# Reading a minibinder interface on LpqN

The target is lipoprotein LpqN from Mycobacteriaceae, or possibly one domain of it: MPGSPTLTVGVPEGFSEATSHGEGVRLTGPAGMTAEITLTPTSRDARDDFERYSDDRVKKYPINSVSVLPGDLCGYSGQKLMGMVAEQPGKATDYADRIVHLWTNSGDFLAVVRLEAPGETPGFDEARSAMLADFGVTMPG

The starting design is a 64-residue minibinder: SEELEELILEILEQGLKANVGSEMEYEILDVELVAEDGKLIFYFYVETEDGEEQIVRVVIDLSN

Folding the sequences together gives this model.
């Protein structure tokens, strides 16, 4: 996208690119883990974007959990989200997201790094630590 | 009933473990419960063994 920042995200051990699409890339990892990295334009401020993101993450699941930890990056507002979602007991999907609101001279963007895995997937805690870690941001111009 | 209570406790345990990690010990400092619109909403105030504090919200929608 013209005028957008560029993200440099480290690929965790065992993950590889599965698809590349418009504003994002999807990765697959061991044991059924999946990740997605996206960068999308936004007209909302950081608080509004983060509230909408966490609501959209969980609202369609009758069973869900969420916790929010600090996730600011290079002076930009951000959050780390973690939890699970399930349509029924015993069949949960665990998730973790790093979300960062980037402001630029040509507009604002929401950067998202997300990880999902079936509940109780081995290696999820390590993958979560890697995917929630700081990533690089290069501004346009 | 005891069966429903056991199911809810199982879901709450799963929700907490997803947030704090399966191998990390934690202490529940406080719990708040809100029941509305057919939902049970639990707010767990948790301190993990590394000293991190977090609020874990677990929602169980019983209406559908």

The site centres on a target strand running from Ile63 to Leu69. Nearby are the strand residues Met82, Gly83, Met84 and Asp94, loops bearing Pro62, Pro89 and Gly90, and a helix bearing Asp125 and Arg128. The binder's third strand pairs with the target's, its Arg57, Val59 and Asp61 making backbone hydrogen bonds to Val66, Asn64 and Pro62. The binder's first helix lies alongside, reaching from target Pro89 to Arg128.

None of these binders has been made or assayed, so every structure and binding effect is a computed prediction. Each variant is built from, and compared with, the best design so far, called the reference. Replacements always refer to the binder.

## 1. E23K

What happens when a charge is reversed beside an acidic target residue? Binder Glu23, in the loop after the first helix, only brushes target Asp125. E23K leaves predicted binding about the same, and the starting design remains the reference. Lysine grazes target Asp125 and Glu126 without forming a salt bridge, so the opposite charges probably meet too loosely to matter.

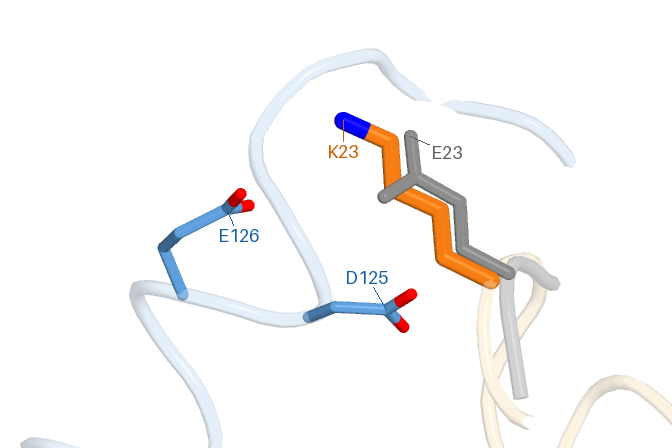
E23K beside target Asp125 and Glu126, with the old side chain gray, the new one orange and the target's residues blue. In every panel, a dashed line is a polar contact in that particular model; the discussion ignores those that don't recur across predictions.

## 2. I8V and Q54M

How does trading a hydrogen bond for a nonpolar side chain play out? Binder Gln54, on the third strand, hydrogen-bonds to target Ser67, while helix residue Ile8 has no lasting target contact. Together, I8V and Q54M are predicted to improve binding, and both enter the reference. Met54 packs against target Leu69, a natural hydrophobic partner, and Val8 stays out of the interface. The methionine is the likelier cause, although neither replacement is tried alone.

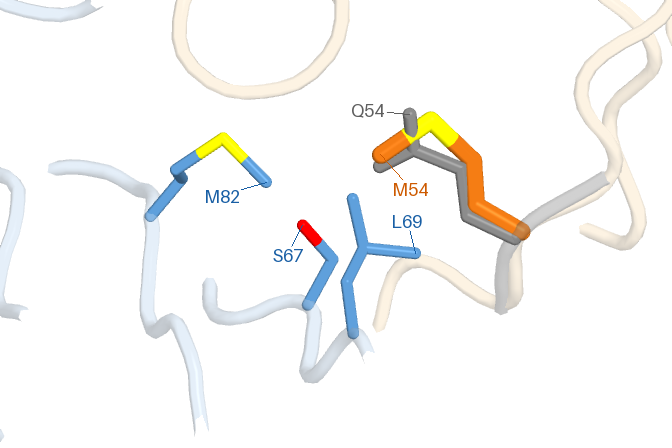
Q54M with target Ser67, Leu69 and Met82.

## 3. Q14Y, A18I and R57W

What do three larger side chains do? On the binder helix, Gln14 skims target Met84 and Gly90, while Ala18 rests on Gly83 and Met84 and bonds to Arg128 through its backbone. Binder Arg57 lies against target Val66. The combination is expected to hurt binding and is dropped.

Tyr14 packs on target Met84 and Ala92 and hydrogen-bonds to Asp94, Ile18 adds Asp94 and Phe124, and Trp57 adds Val68. Yet binder Ile11 leaves target Pro89, and binder Gly15 loses its backbone bond to Ser65. The added bulk may unseat the helix.

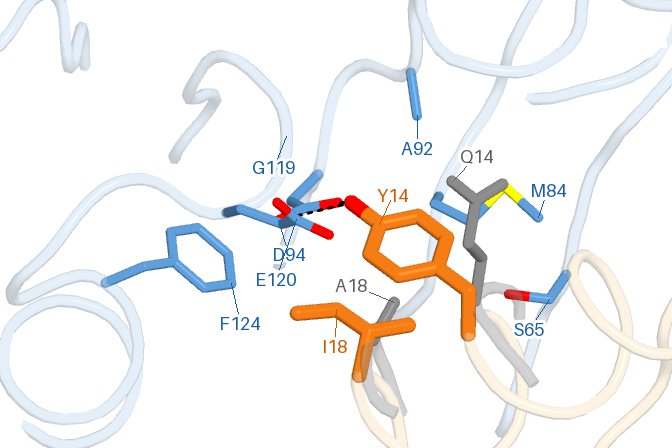
A18I and Q14Y amid target residues including Met84, Ala92, Asp94 and Phe124.

## 4. G15Q and N19H

How does the helix respond to different polar groups? Binder Gly15 makes a backbone hydrogen bond to target Ser65, and binder Asn19 bonds to both Ser65 and Ser67. This pair of replacements is predicted to impair binding, so the reference stands.

Gln15 bonds to both serines and the backbone of target Met82, while His19 packs on Leu69 and Met82 without asparagine's bonds. Binder Ile11 moves from target Ile63 and Pro89 to Met84, suggesting that the helix shifts to accommodate the newcomers.

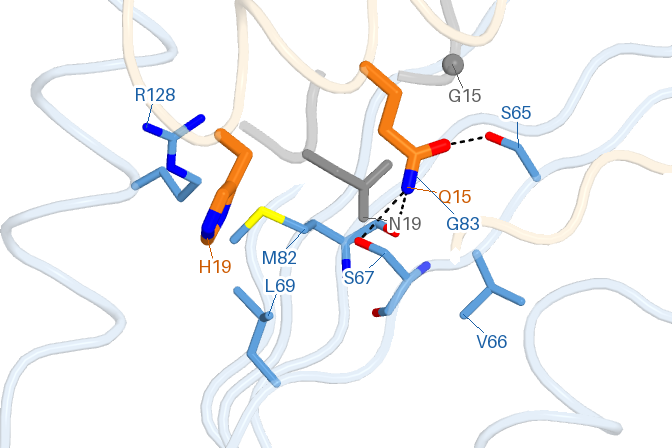
N19H and G15Q near target Ser65, Ser67, Leu69 and Met82, with the old binder laid onto the new pose.

## 5. G15S, A18R and R57K

What comes of a serine at 15 and basic residues at 18 and 57? Binder Gly15 bonds to target Ser65, Ala18 sits on Gly83 and Met84, and Arg57 on Val66. The variant is expected to hurt binding and is not kept.

Arg18 forms a salt bridge with target Asp94 but gives up alanine's packing. Ser15 only grazes target Ser65 and Met84, binder Ser22 loses its backbone bond to Asp125, and Lys57 keeps arginine's contacts. The salt bridge seems not to repay the lost fit.

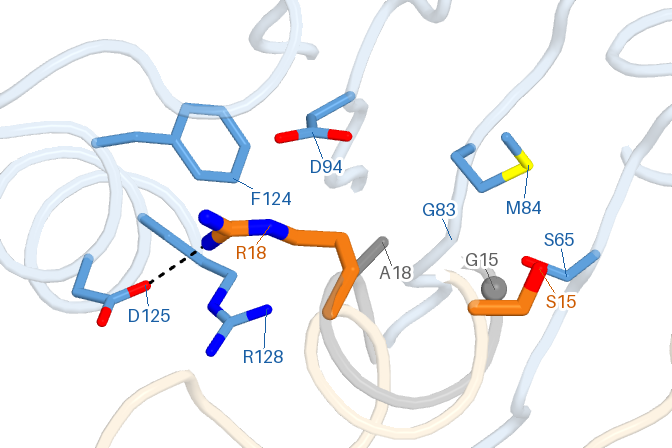
A18R and G15S with target Ser65, Met84, Asp94 and neighbouring residues.

## 6. L7M

Does the exact hydrophobic residue matter early in the helix? Binder Leu7 packs on target Pro89. With L7M, predicted binding is essentially unchanged, and leucine stays. Methionine covers the same proline, apparently offering an equivalent nonpolar surface.

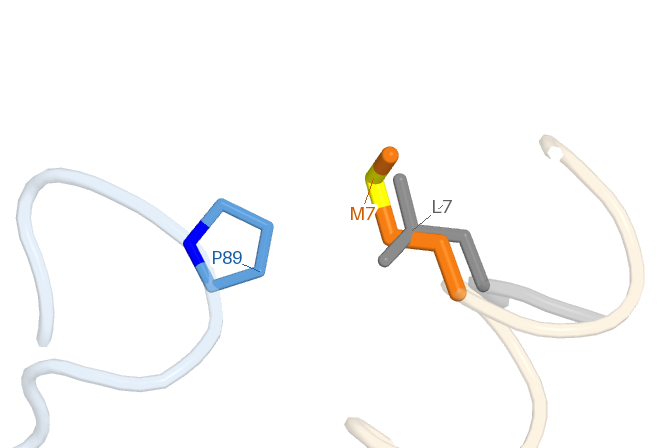
L7M next to target Pro89.

## 7. A18L

What does leucine at position 18 do by itself? Binder Ala18 sets its methyl group against target Gly83 and Met84. A18L is predicted to impair binding severely and is discarded.

Leucine leaves target Gly83 and reaches Asp94 and Phe124. Binder Asn19 gains a bond to the backbone of Gly83, but both Asn19 and Gly15 lose theirs to Ser65, and binder Ile11 comes off Pro89. A large side chain here probably pries the helix from its seat.

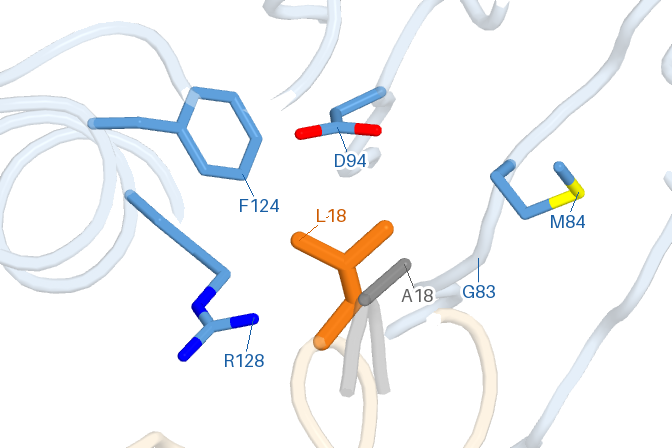
A18L among target Gly83, Met84, Asp94, Phe124 and Arg128.

## 8. L7F, Q14N and I55V

How do changes at the margins add up? Binder Leu7 packs on target Pro89, Gln14 brushes Met84 and Gly90, and strand residue Ile55 lightly touches Val66 through Val68. The three replacements are expected to hurt binding, and none is retained. Phe7 still packs on the proline, Asn14 grazes only Met84, and Val55 resembles isoleucine in its contacts. These small differences do not explain the result.

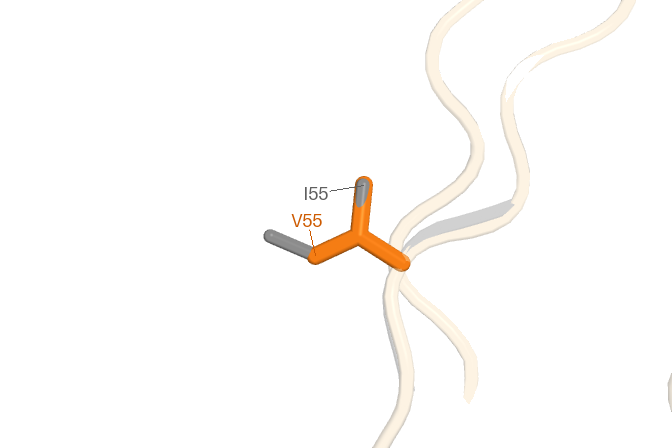
I55V, with no target residue close enough to be drawn.

## 9. A18D

How does a short, charged residue fare at position 18? Binder Ala18 nestles against target Gly83 and Met84. A18D is predicted to impair binding greatly, and alanine stays. The variant yields no reliable bound arrangement, so its contacts cannot be read. Plausibly, a carboxylate is costly to bury in this tight spot near the acidic target Asp94.

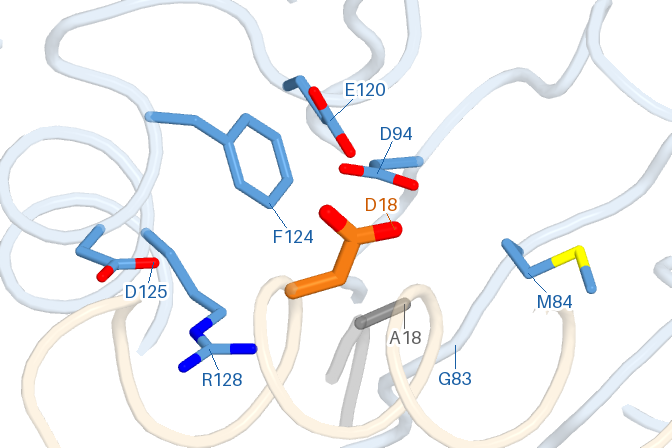
A18D near target Gly83, Met84 and Asp94, with the variant laid onto the earlier design's pose.

## 10. V56I and R57N

How much do the side chains in mid-strand matter? Binder Val56 skims target Ser65 through Ser67, and Arg57 both packs on Val66 and pairs with its backbone. The expected effect on binding is negligible, and the reference is unchanged. Ile56 remains a marginal contact, while Asn57 loses the packing but keeps the pairing, which suggests that the backbone does the main work at 57.

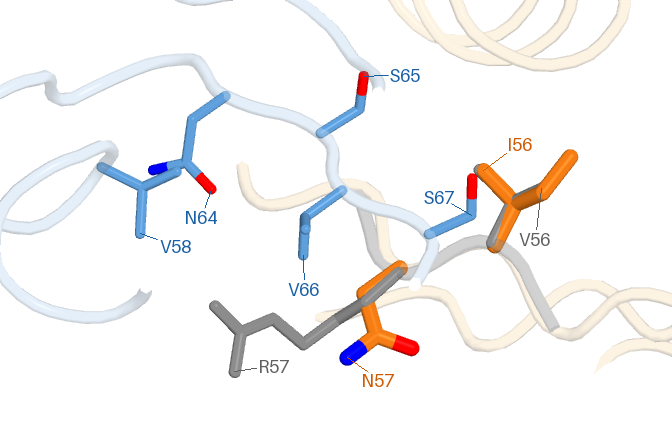
R57N and V56I opposite target Asn64, Ser65, Val66 and Ser67.

## 11. A18V, E53M and R57I

What is the effect of three hydrophobic replacements? Binder Ala18 contacts target Gly83 and Met84, strand residue Glu53 brushes Leu69, and Arg57 lies on Val66. They are predicted to impair binding and are set aside.

Val18 keeps alanine's contacts and adds target Asp94, Met53 finds no steady partner, and Ile57 preserves the pairing and packing. Crowding at 18 would fit the earlier variants, but this one cannot single it out.

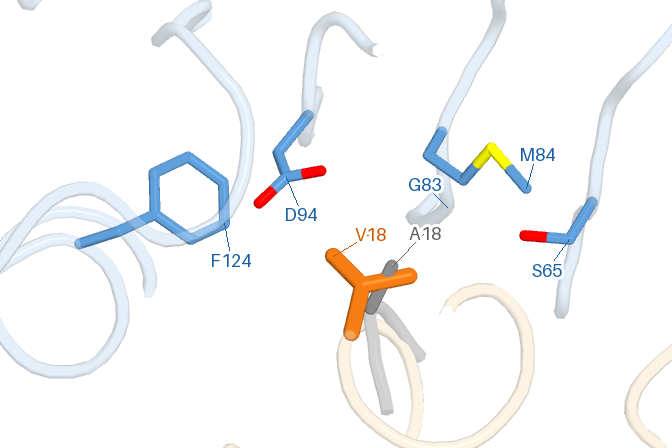
A18V with target Ser65, Gly83, Met84, Asp94 and Phe124.

## 12. L7I and V56F

What follows from reshaping one residue on the helix and one on the strand? Binder Leu7 packs on target Pro89, and Val56 lightly touches Ser65 through Ser67. This pair is expected to hurt binding badly and is not carried forward.

Ile7 only grazes the proline. Phe56 packs on target Ser67, while binder Asn19 stops doing so and Gly15 loses its bond to Ser65. The ring may displace the helix from the serines, though the weaker proline contact could also contribute.

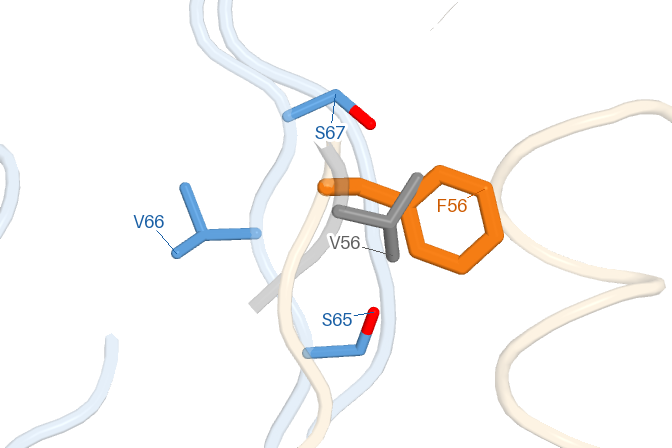
V56F beside target Ser65, Val66 and Ser67.

## 13. Q14E, S22A and E52Q

What about three modest changes in charge and polarity? Binder Gln14 brushes target Met84 and Gly90, loop residue Ser22 bonds to Asp125 through both side chain and backbone, and strand residue Glu52 just reaches Leu69. The set is predicted to improve binding, and all three join the reference.

Glu14 hydrogen-bonds to the backbone of target Gly90, Ala22 retains the backbone bond to Asp125, and Gln52 packs on Leu69. A neutral amide may suit that leucine better than a charge does, but the credit cannot be divided.

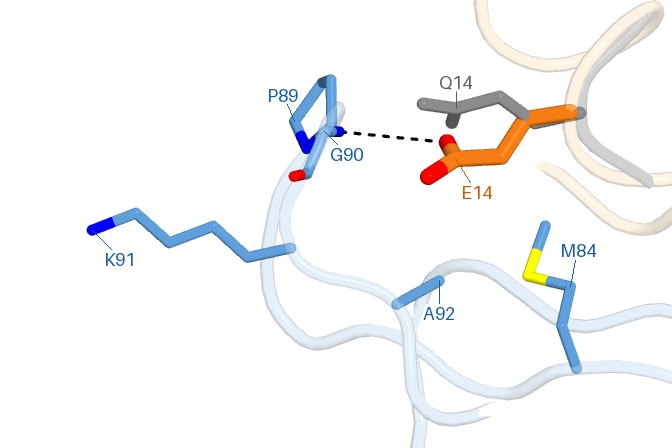
Q14E near target Met84, Pro89, Gly90, Lys91 and Ala92.

## 14. G15A

What difference does one methyl group make? Binder Gly15 has no side chain and bonds to target Ser65 through its backbone. G15A is expected to help binding and is adopted into the reference.

Ala15 packs on target Met84. The Ser65 bond goes, as does binder Ala18's contact with Gly83, but new backbone bonds link binder Val20 to Arg128, Glu23 to Asp125 and Ile55 to Ser67. Alanine probably steadies the helix and supplies a small nonpolar contact that neither serine nor glutamine would match.

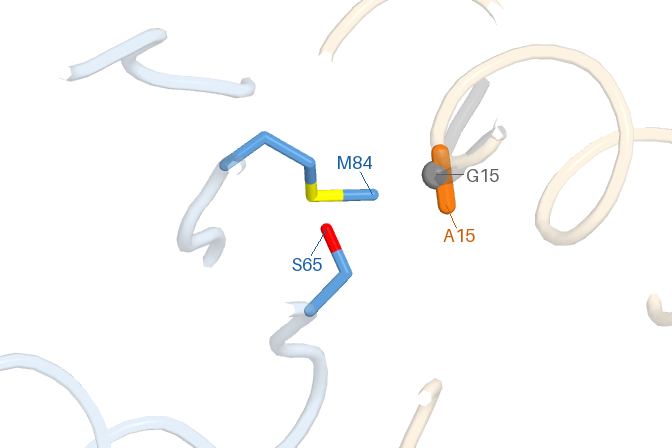
G15A with target Ser65 and Met84.

## 15. I60M

What does a flexible side chain do near the end of the strand? Binder Ile60 makes only slight contact with target Pro62. I60M neither helps nor hurts predicted binding appreciably, so isoleucine stays. Methionine is just as peripheral, and binder Val58 loses its packing on target Ser65 at little apparent cost.

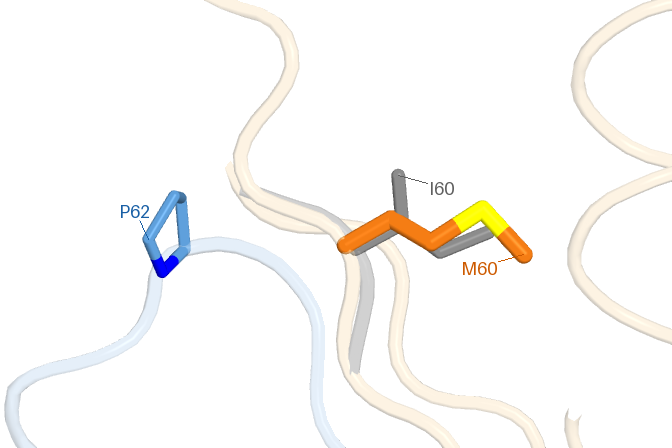
I60M next to target Pro62.

## 16. R57K

How does lysine compare with arginine when nothing else changes? Binder Arg57 packs on target Val66 and pairs with its backbone. Predicted binding holds about level, and arginine is kept. Like asparagine earlier, lysine loses the packing and preserves the pairing, again pointing to the backbone as the important part.

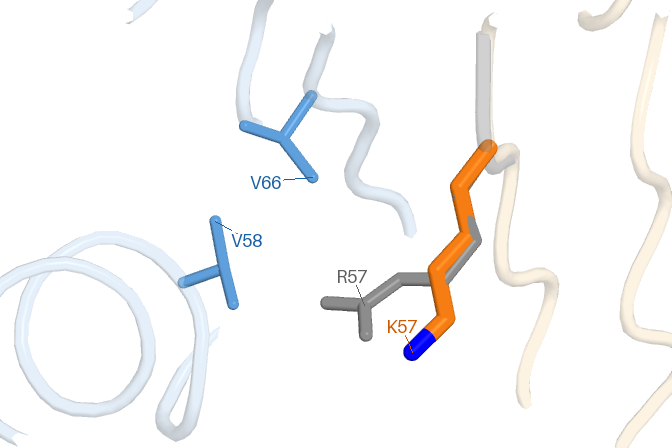
R57K with target Val58 and Val66.

## 17. N19R

What does a long, charged side chain do at the serines? Binder Asn19 hydrogen-bonds to target Ser65 and Ser67 and packs on the latter. N19R is predicted to impair binding sharply, and the reference stands.

Arg19 keeps target Ser67, reaches Met82 and makes a backbone bond to Arg128, but loses Ser65. Although binder Glu14 regains a bond to Gly90, binder Val20 and Glu23 lose their backbone bonds and Gln52 leaves Leu69. Asparagine's compact amide seems to bridge the serines in a way that neither arginine nor histidine can.

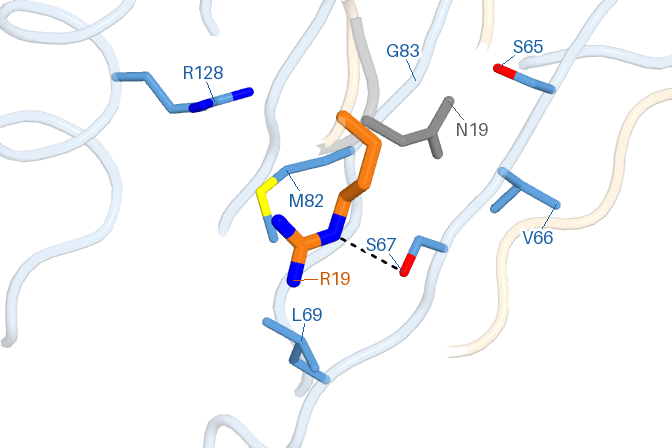
N19R among target Ser65, Ser67, Leu69, Met82 and Arg128.

## What LpqN wants from a binder

The best design is variant 14, which carries I8V, Q14E, G15A, S22A, E52Q and Q54M: SEELEELVLEILEEALKANVGAEMEYEILDVELVAEDGKLIFYFYVETEDGQEMIVRVVIDLSN

It is predicted to bind far better than the starting design, with a confidently modelled interface.

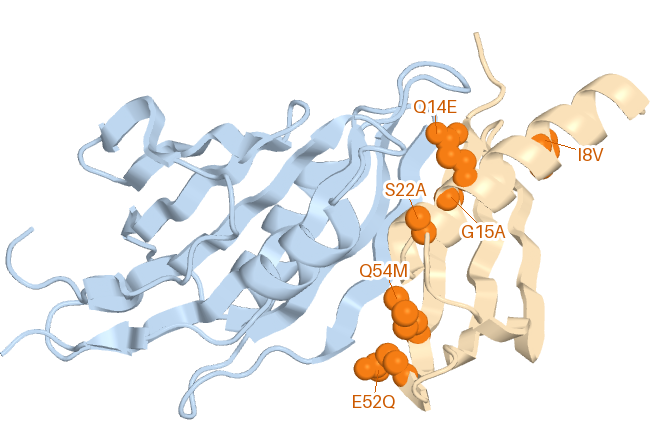
The whole final complex, with the target pale blue, the binder pale orange and side chains that differ from the start as orange spheres.

The predictions favor a binder strand paired with the target's backbone through positions 57, 59 and 61, with a further bond from 55 to Ser67. The side chain at 57 can be arginine, lysine or asparagine. Nearby, they favor binder Gln52 against target Leu69 and Met54, which ends up against Met82, though both arrive alongside other replacements.

On the helix, they favor leucine or methionine at 7 against target Pro89, with Ile11 covering Ile63 and Pro89. Alanines at 15 and 18 fit against target Met84, where binder Glu14 also settles, and Asn19 bridges Ser65 and Ser67. The backbone of binder residues 18, 20, 22 and 23 holds target Arg128 and Asp125.

The clearest things to avoid are bulk or negative charge at 18 and arginine at 19. Phenylalanine at 56 and polar residues at 15 are suspect, though seen only in combinations. On this surface, the predictions favor a closely seated helix over larger side chains that add contacts at its expense.